User: The target is a bacterial FHA domain-containing protein.

Target sequence: MPDAPAPDAPAPETQEAPVAPPQRRPRHTPPSRALAQAWVVELWVDPDWYAVQQTAETIPSPGVPDIVLLTRSSALVGRPSGSLGARPDVDAGIDSAVSRRHAQLTSDGRRWWIEDLGSSNGTFVGTVGEPLPSTPITPGQRVELDRDDRIYVGAWTRLVLRPATESEQRGTG

Starting binder: MERLGLAQFDTREEMEAYLREYQREFRLLAKRSPRFAPVYERQYRQGVRAVRANYDELQRRRQ

Predicted complex (target, then binder):
């Protein structure tokens, strides 16, 4: 028997559980809606992170970042699972050292948290300009992100979270 | 979630504010890692050119 507990279990990637109603809000934010302020995750190739990982994987050429619009209060960071037909919300799959279900981003509309979901290689949070983090965040622990925090996963991936511009928030502009 | 191409802006002022933060990021990364400073500098210059070019193209299309 696979250990597939509640619908948010790591093994199945498909989201089949009924959508829970939005929590009643003590903070007066709009209920059950997408984020009022959309955000963006930028996925960067970081050669310094790569050098520290001492991996045999080939780093891609650093270039412009990939940009993913975050319009909902929860986003899965990971690598696609072809056999399970699932796709993460933040697809870092060109970095094969990223787990299929690597980390979860969550938000209350203004603040963001990152939680490692038991990834093979860990999730690391550090401040831009300070030495790279050497200790992963504890799996299952939500870590609040500051504007100068950067998330490091895989062999060379740096994630940067920022508010979306008005143009980006409109989507297909 | 929707994958976007490059950062997008409604006004040049917004773009310039973004590019100031962009510069700050790369300056801090280069200071942290002098070994990779030339790689970060190249990445920065390429990014600035791409962002500015994308802004100009989008503004022409929005007319």
């Amino acid at each position: 028997m696979p250990d597939a507990p509640a619908p948010d279990a790591p093994a199945p990637e498909t989201q089949e559980a009924p959508v829970a109603p939005p929590q009643r809000r003590p903070r007066h934010t709009p209920p059950s809606r997408a984020l009022a302020q959309a955000w963006v995750v930028e996925l960067w190739v970081d050669p310094d992170w790569y050098a520290v990982q001492q991996t045999a994987e080939t780093i891609p050429s650093p270039g412009v970042p990939d940009i993913v619009l975050l319009t909902r209060s929860s986003a899965l960071v990971g690598r696609p699972s072809g056999s399970l037909g699932a796709r993460p919300d933040v697809d870092a799959g060109i970095d094969s050292a990223v787990s299929r279900r690597h980390a979860q981003l969550t938000s209350d509309g203004r603040r963001w948290w990152i939680e490692d979901l038991g990834s093979s290689n860990g999730t690391f949070v550090g401040t831009v300009g300070e030495p790279l983090p050497s200790t992963p965040i504890t799996p299952g622990q939500r870590v609040e992100l500051d504007r100068d925090d950067r998330i490091y996963v895989g062999a060379w991936t740096r994630l940067v979270l920022r508010p979306a511009t008005e143009s980006e928030q409109r989507g297909t502009g | 979630m929707e994958r976007l191409g490059l950062a997008q802006f409604d006004t040049r002022e917004e773009m310039e504010a973004y590019l100031r933060e962009y510069q700050r990021e790369f300056r801090l990364l280069a200071k942290r890692s002098p070994r990779f400073a030339p790689v970060y500098e190249r990445q920065y210059r390429q990014g600035v050119r791409a962002v500015r070019a994308n802004y100009d193209e989008l503004q022409r299309r929005r007319q």

Reply: Every structure and binding outcome here is predicted; none is measured.

User: Evaluate the effect of the binder replacement R62→Q on affinity.

Reply: No discernible effect is predicted. Glutamine removes a positive charge at the end of helix 2, near target R170, but that repulsion seems to cost little. The starting binder remains the working design.

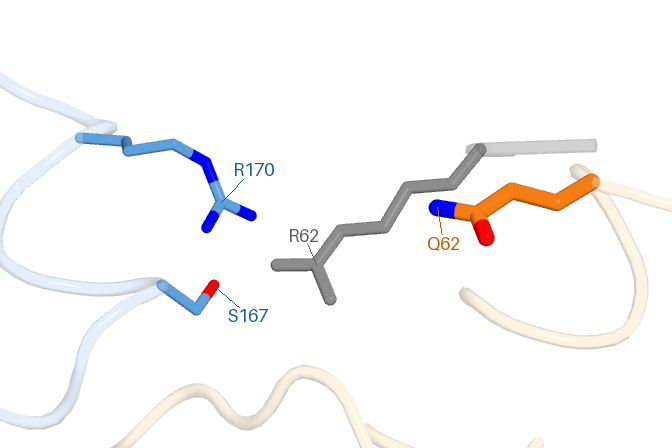
R62→Q near target S167 and R170, with the old side chain gray, the new one orange and target residues blue. Throughout, dashed lines are the polar contacts of just the one model drawn; the description keeps to bonds found in a majority of the models.

User: Briefly: E2→Q, L4→F, A7→P and R62→Q, and binding?

Reply: No predicted effect, so none is kept. In the binder's opening loop, Q2 trades a backbone hydrogen bond with target L69 for contacts with V68 and D91. F4 keeps its backbone bond to target I67 but packs against D66, while P7 meets I67. Q62 again has no lasting partner.

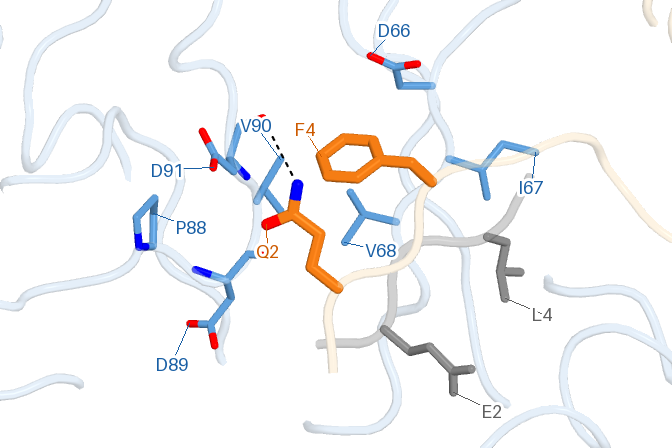
E2→Q and L4→F beside target D66, I67, V68 and D91.

User: Is binding stronger or weaker with A7→P and Q23→E?

Reply: Neither, as modelled. Proline rests against target I67, which alanine only grazes, and position 23 in helix 1 makes no steady contact either way.

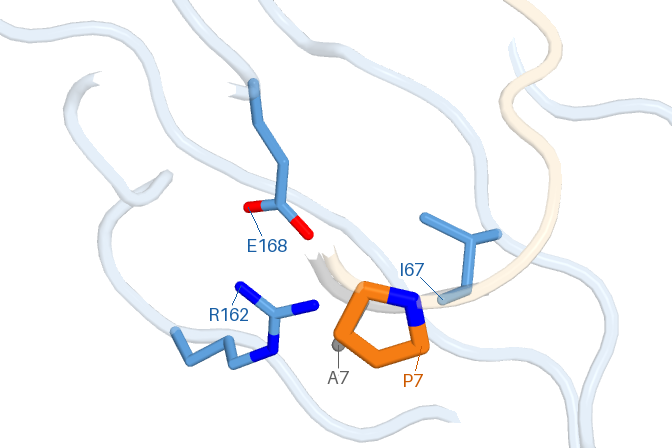
A7→P with target I67, R162 and E168.

User: How does G47→H affect affinity?

Reply: Predicted affinity increases, and this becomes the working design. Glycine in helix 2 scarcely reaches target V64, whereas histidine lies against W44 and P65. Its ring probably covers nonpolar surface that glycine leaves open. The gain comes despite binder L29 losing contact with target R158, and binder R32 its salt bridge to D46.

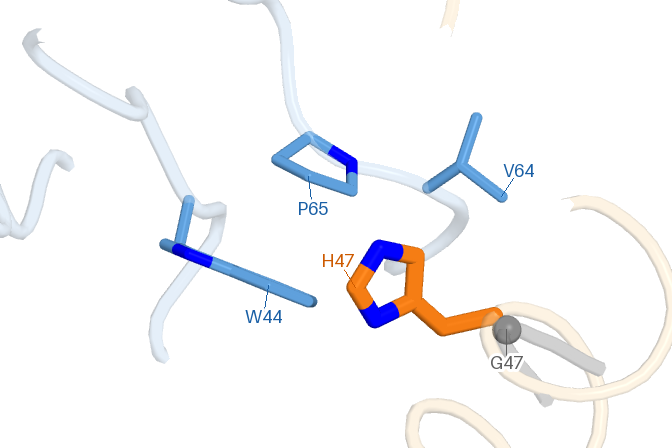
G47→H with target W44, V64 and P65.

User: In short, what does H47→Y do to binding?

Reply: Nothing discernible in the prediction, so histidine stays. Tyrosine covers target W44 and P65 and adds V64. Elsewhere, binder F26 gains contact with target W44, while binder E25 loses its salt bridge to R158. Either ring appears to suit this patch.

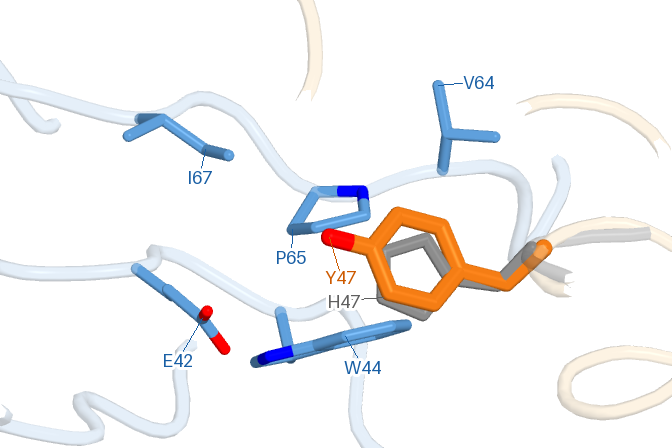
H47→Y with target W44, V64 and P65.

User: With R62→Q on this working design: stronger or weaker?

Reply: Computed binding is about equal. Removing the like charge near target R170 again brings no benefit, and arginine stays.

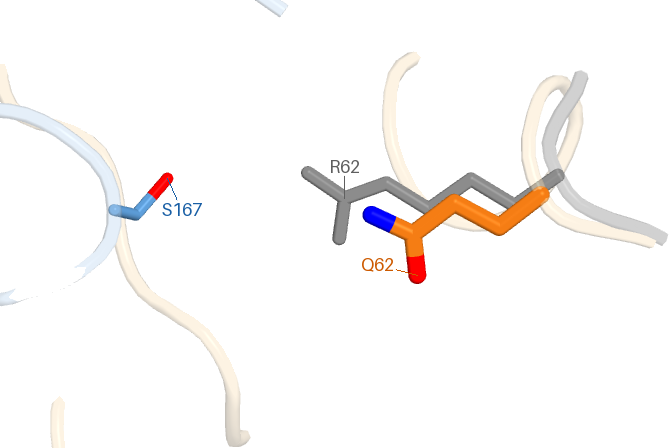
R62→Q near target S167.

User: Evaluate L6→R, A7→I, D10→I and Q46→G together.

Reply: Predicted affinity is essentially unchanged. In the opening loop, R6 gives up packing against target V64, I7 gains it against I67, and I10 swaps a salt bridge with target R170 for a backbone hydrogen bond to S167. Helix 2 position 46 remains marginal. Gains and losses may cancel, and none carries forward.

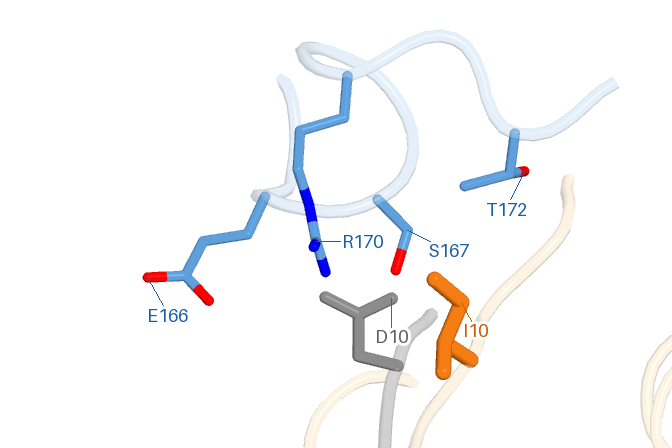
D10→I with target E166, S167 and R170.

User: Briefly: D10→N, E25→A, L28→I and A50→G, and binding?

Reply: No effect is expected, and the working design stands. Loop residue 10 loses its salt bridge to target R170, and helix 1 residue 25 those to R150 and R158. I28 holds target V128 but not G129, and G50 in helix 2 drops a faint contact with V64. Those bridges look dispensable here, though new contacts, such as binder Y18 with target T165, may compensate.

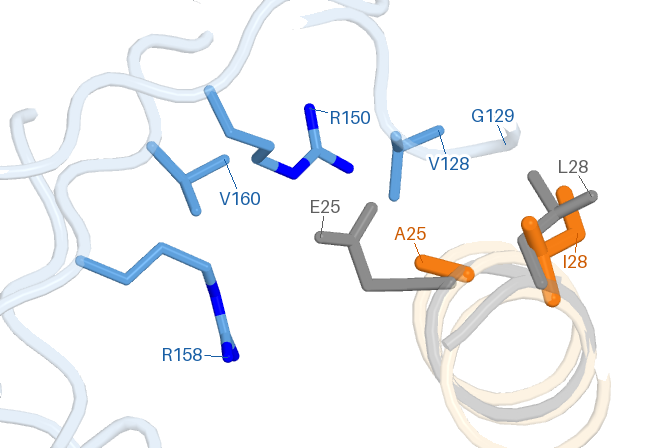
E25→A and L28→I with target V128, G129, R150 and R158.

User: Does the F36→W variant bind more strongly or more weakly?

Reply: Neither, by prediction. Both rings in helix 2 cover target P47, D48 and A51. Tryptophan adds a hydrogen bond to D48 without evident benefit and is not kept.

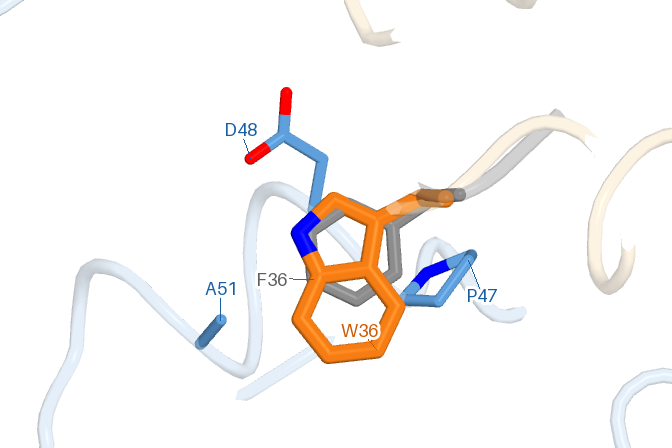
F36→W with target P47, D48 and A51.

User: What is the effect of Q43→N on affinity?

Reply: None is apparent in the prediction, so Q43 stays. In helix 2, glutamine contacts target W44 and P62 and hydrogen-bonds to the V45 backbone; the shorter asparagine meets G63 instead. Binder R32 regains its bridge to target D46, perhaps offsetting the loss.

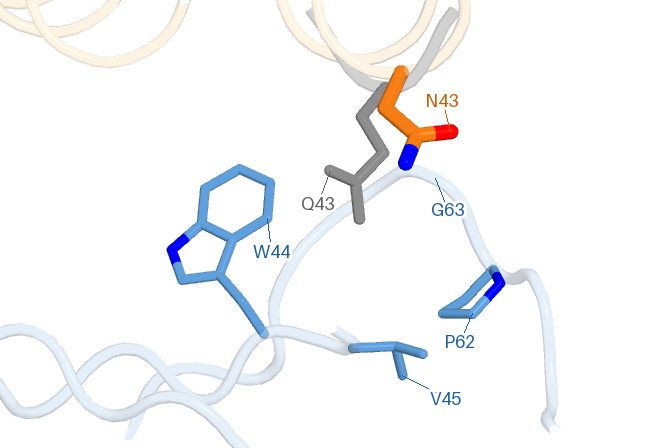
Q43→N with target W44, V45, P62 and G63.

User: In brief, what do M1→G and E21→Q do to binding?

Reply: They are predicted to improve it, and both join the working design. M1 packs against target L69, L70, R72 and D89; glycine instead forms a backbone hydrogen bond with D89, perhaps helped by its flexibility. Q21 in helix 1 gives up a salt bridge to target R147. Neither replacement can be credited alone.

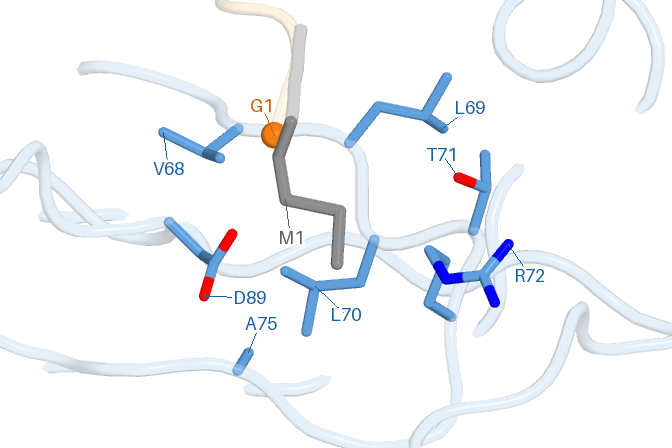
M1→G with target L69, L70, R72 and D89.

User: Stronger or weaker with R3→P, D10→N, E25→R and L29→I?

Reply: Far weaker, as predicted, so all are dropped. The variant has no reliable placement, leaving its contacts unknown. In the working design, loop residues R3 and D10 pair with target D66 and R170. In helix 1, E25 pairs with target R150 and R158, and L29 touches V128. Arginine at 25 could repel those target arginines, and proline could distort the loop, but neither cause is isolated.

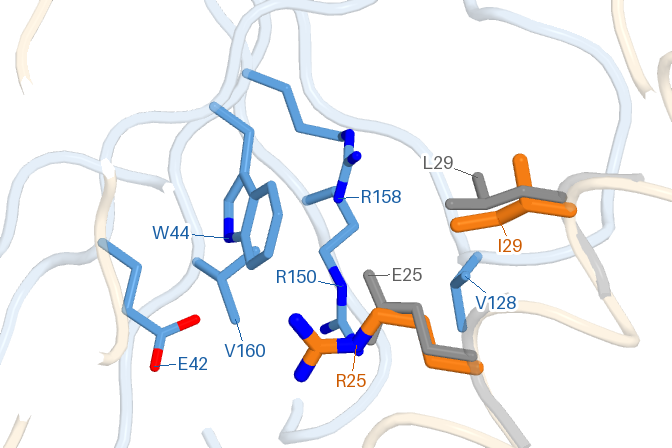
E25→R and L29→I laid onto the earlier design's pose, near target V128, R150 and R158.

User: Evaluate the effect of L4→W and A7→Y.

Reply: Predicted affinity decreases, and neither is kept. L4 nestles against target I67, L69 and E168, with a backbone bond to I67; tryptophan holds none of these. Y7 contacts target I67 and hydrogen-bonds to E42, but binder G1 and E2 lose their backbone bonds. The added bulk plausibly lifts the opening loop off the target strand.

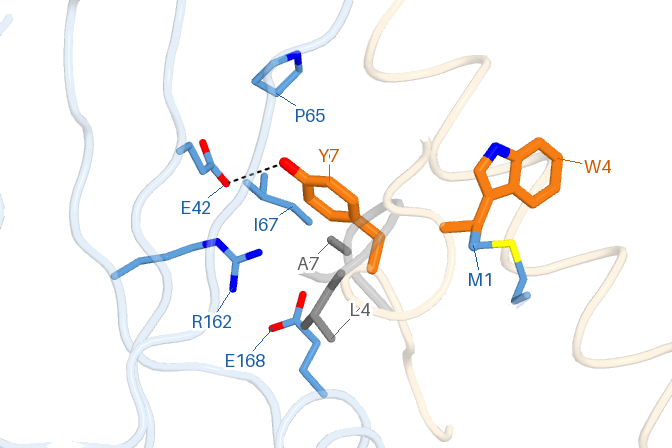
L4→W and A7→Y near target E42, I67 and E168, with the old binder laid onto the new pose.

User: Briefly: E2→A with L28→M, and binding?

Reply: No computed effect, so the working design stands. A2 retains the loop's backbone bond to target L69, which needs no particular side chain. M28 in helix 1 keeps contact with target V128, though not G129.

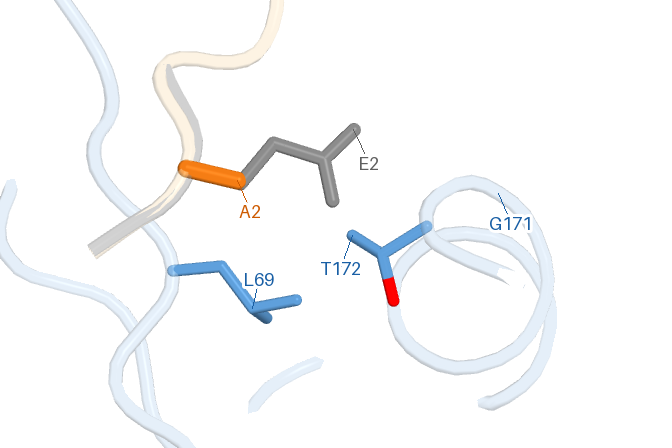
E2→A with target L69, G171 and T172.

User: Pick the word for Y22→A, S33→A, F36→T and Q46→E: stronger or weaker?

Reply: Stronger, in the prediction, and all four enter the working design. A22 in helix 1 loses contact with target W44. A33, between the helices, still touches target D48 but without serine's hydrogen bond. In helix 2, T36 only brushes target P47 and D48, and E46 stays peripheral.

These losses don't explain the gain. Smaller side chains may let neighbours settle: binder Y18, F26 and Y40 gain packing against target E42, W44 and D48, respectively. No single replacement is shown to be responsible.

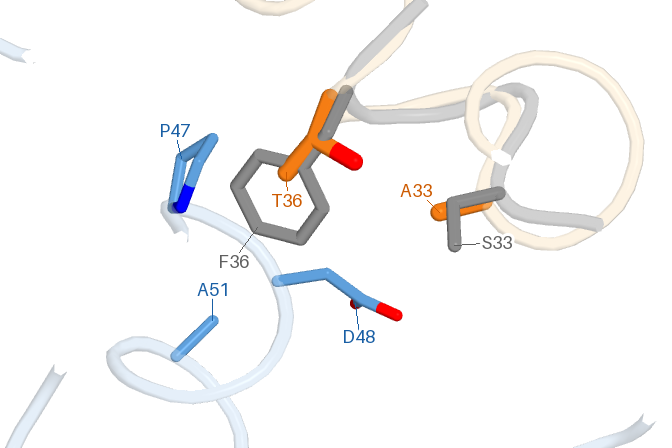
F36→T and S33→A with target P47, D48 and A51.

User: How do E2→F and L29→Y affect affinity?

Reply: Modelled affinity holds level, and neither is adopted. F2 preserves the backbone bond to target L69. Y29 in helix 1 leans on target R158, which leucine hardly reaches, while binder Y18 and R32 lose packing against target E42 and E130.

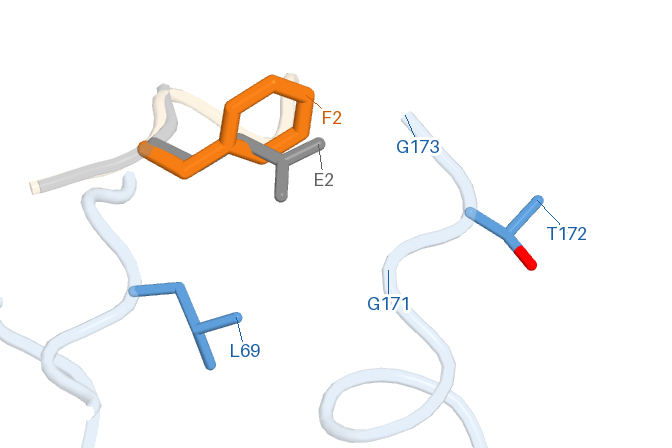
E2→F with target L69, G171 and T172.

User: In short, L4→I and binding?

Reply: No predicted effect, so leucine stays. Isoleucine loses contact with target L69 but keeps the backbone bond to I67 and packing against I67 and E168, apparently enough to anchor the loop.

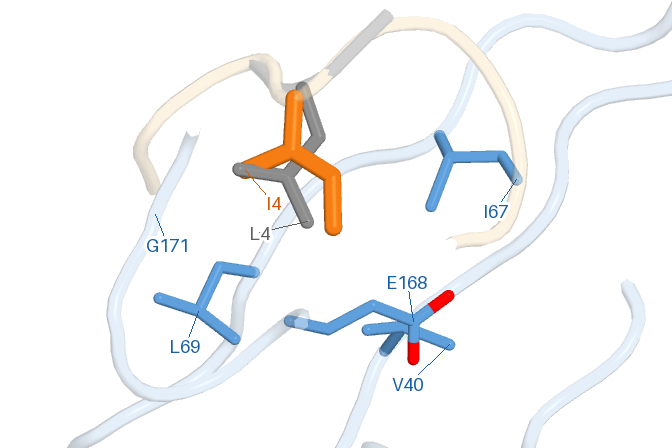
L4→I with target I67, L69 and E168.

User: Is binding stronger or weaker with F9→V and E25→D?

Reply: Weaker, as computed, and both are dropped. Valine in the opening loop loses most of phenylalanine's contact with target T165. D25 keeps the bridge to target R150 but no longer packs against V128. Since an earlier variant tolerates alanine at 25, F9→V may matter more, though that is untested alone.

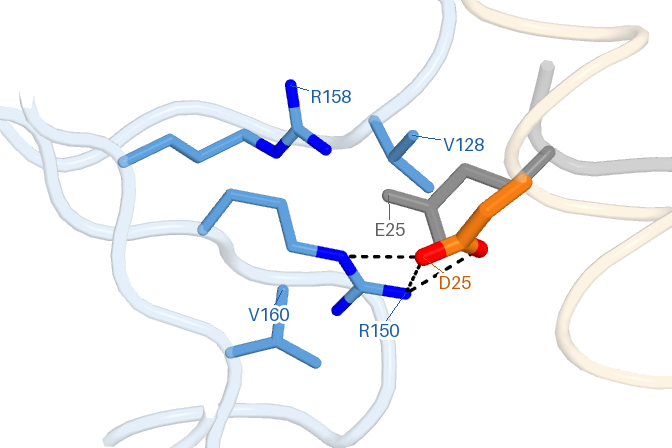
E25→D with target V128, R150 and R158.

User: Evaluate E2→Q with T36→A.

Reply: No discernible change in affinity is predicted, and neither is kept. Q2 maintains the backbone bond to target L69, and A36 sits against target P47 and D48. Position 36 seems not to need a ring.

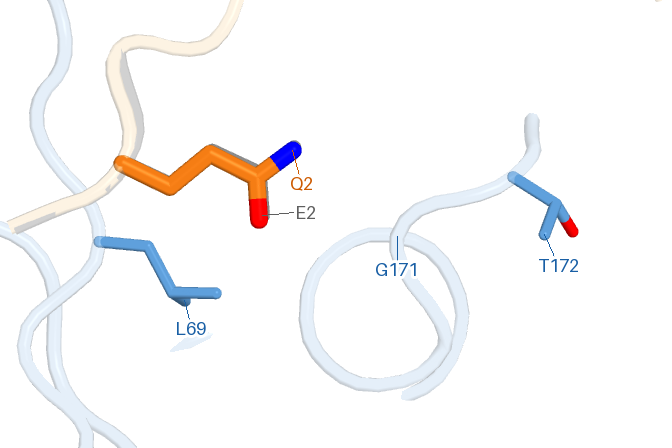
E2→Q with target L69, G171 and T172.

User: Which design is best overall?

Reply: The one carrying M1→G, E21→Q, Y22→A, S33→A, F36→T, Q46→E and G47→H. It is predicted to bind far better than the start, with a confidently modelled interface.

Final sequence: GERLGLAQFDTREEMEAYLRQAQREFRLLAKRAPRTAPVYERQYREHVRAVRANYDELQRRRQ

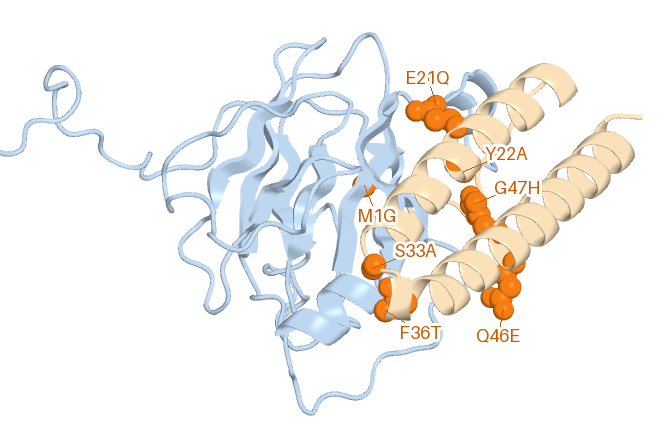
The final complex, with the target pale blue, the binder pale orange and side chains that differ from the start as orange spheres.

User: What does this target want from a binder?

Reply: The predictions favor an opening loop whose backbone bonds to target D89, L69 and I67, with a hydrophobic residue such as leucine at 4 and F9 against target T165. Position 2 accepts varied side chains.

On the helices, the clearest preference is histidine or tyrosine at 47, over target W44 and P65. Binder F26 and Q43 also cover W44, while Y18, R32 and Y40 offer polar partners to target E42, D48 and D46, respectively. Smaller residues at 22, 33 and 36 are favored as a group, alongside E46.

The predictions argue against bulky rings at both 4 and 7, shortening 9 and 25 together, and the combination that puts proline at 3 and arginine at 25, facing target R150 and R158.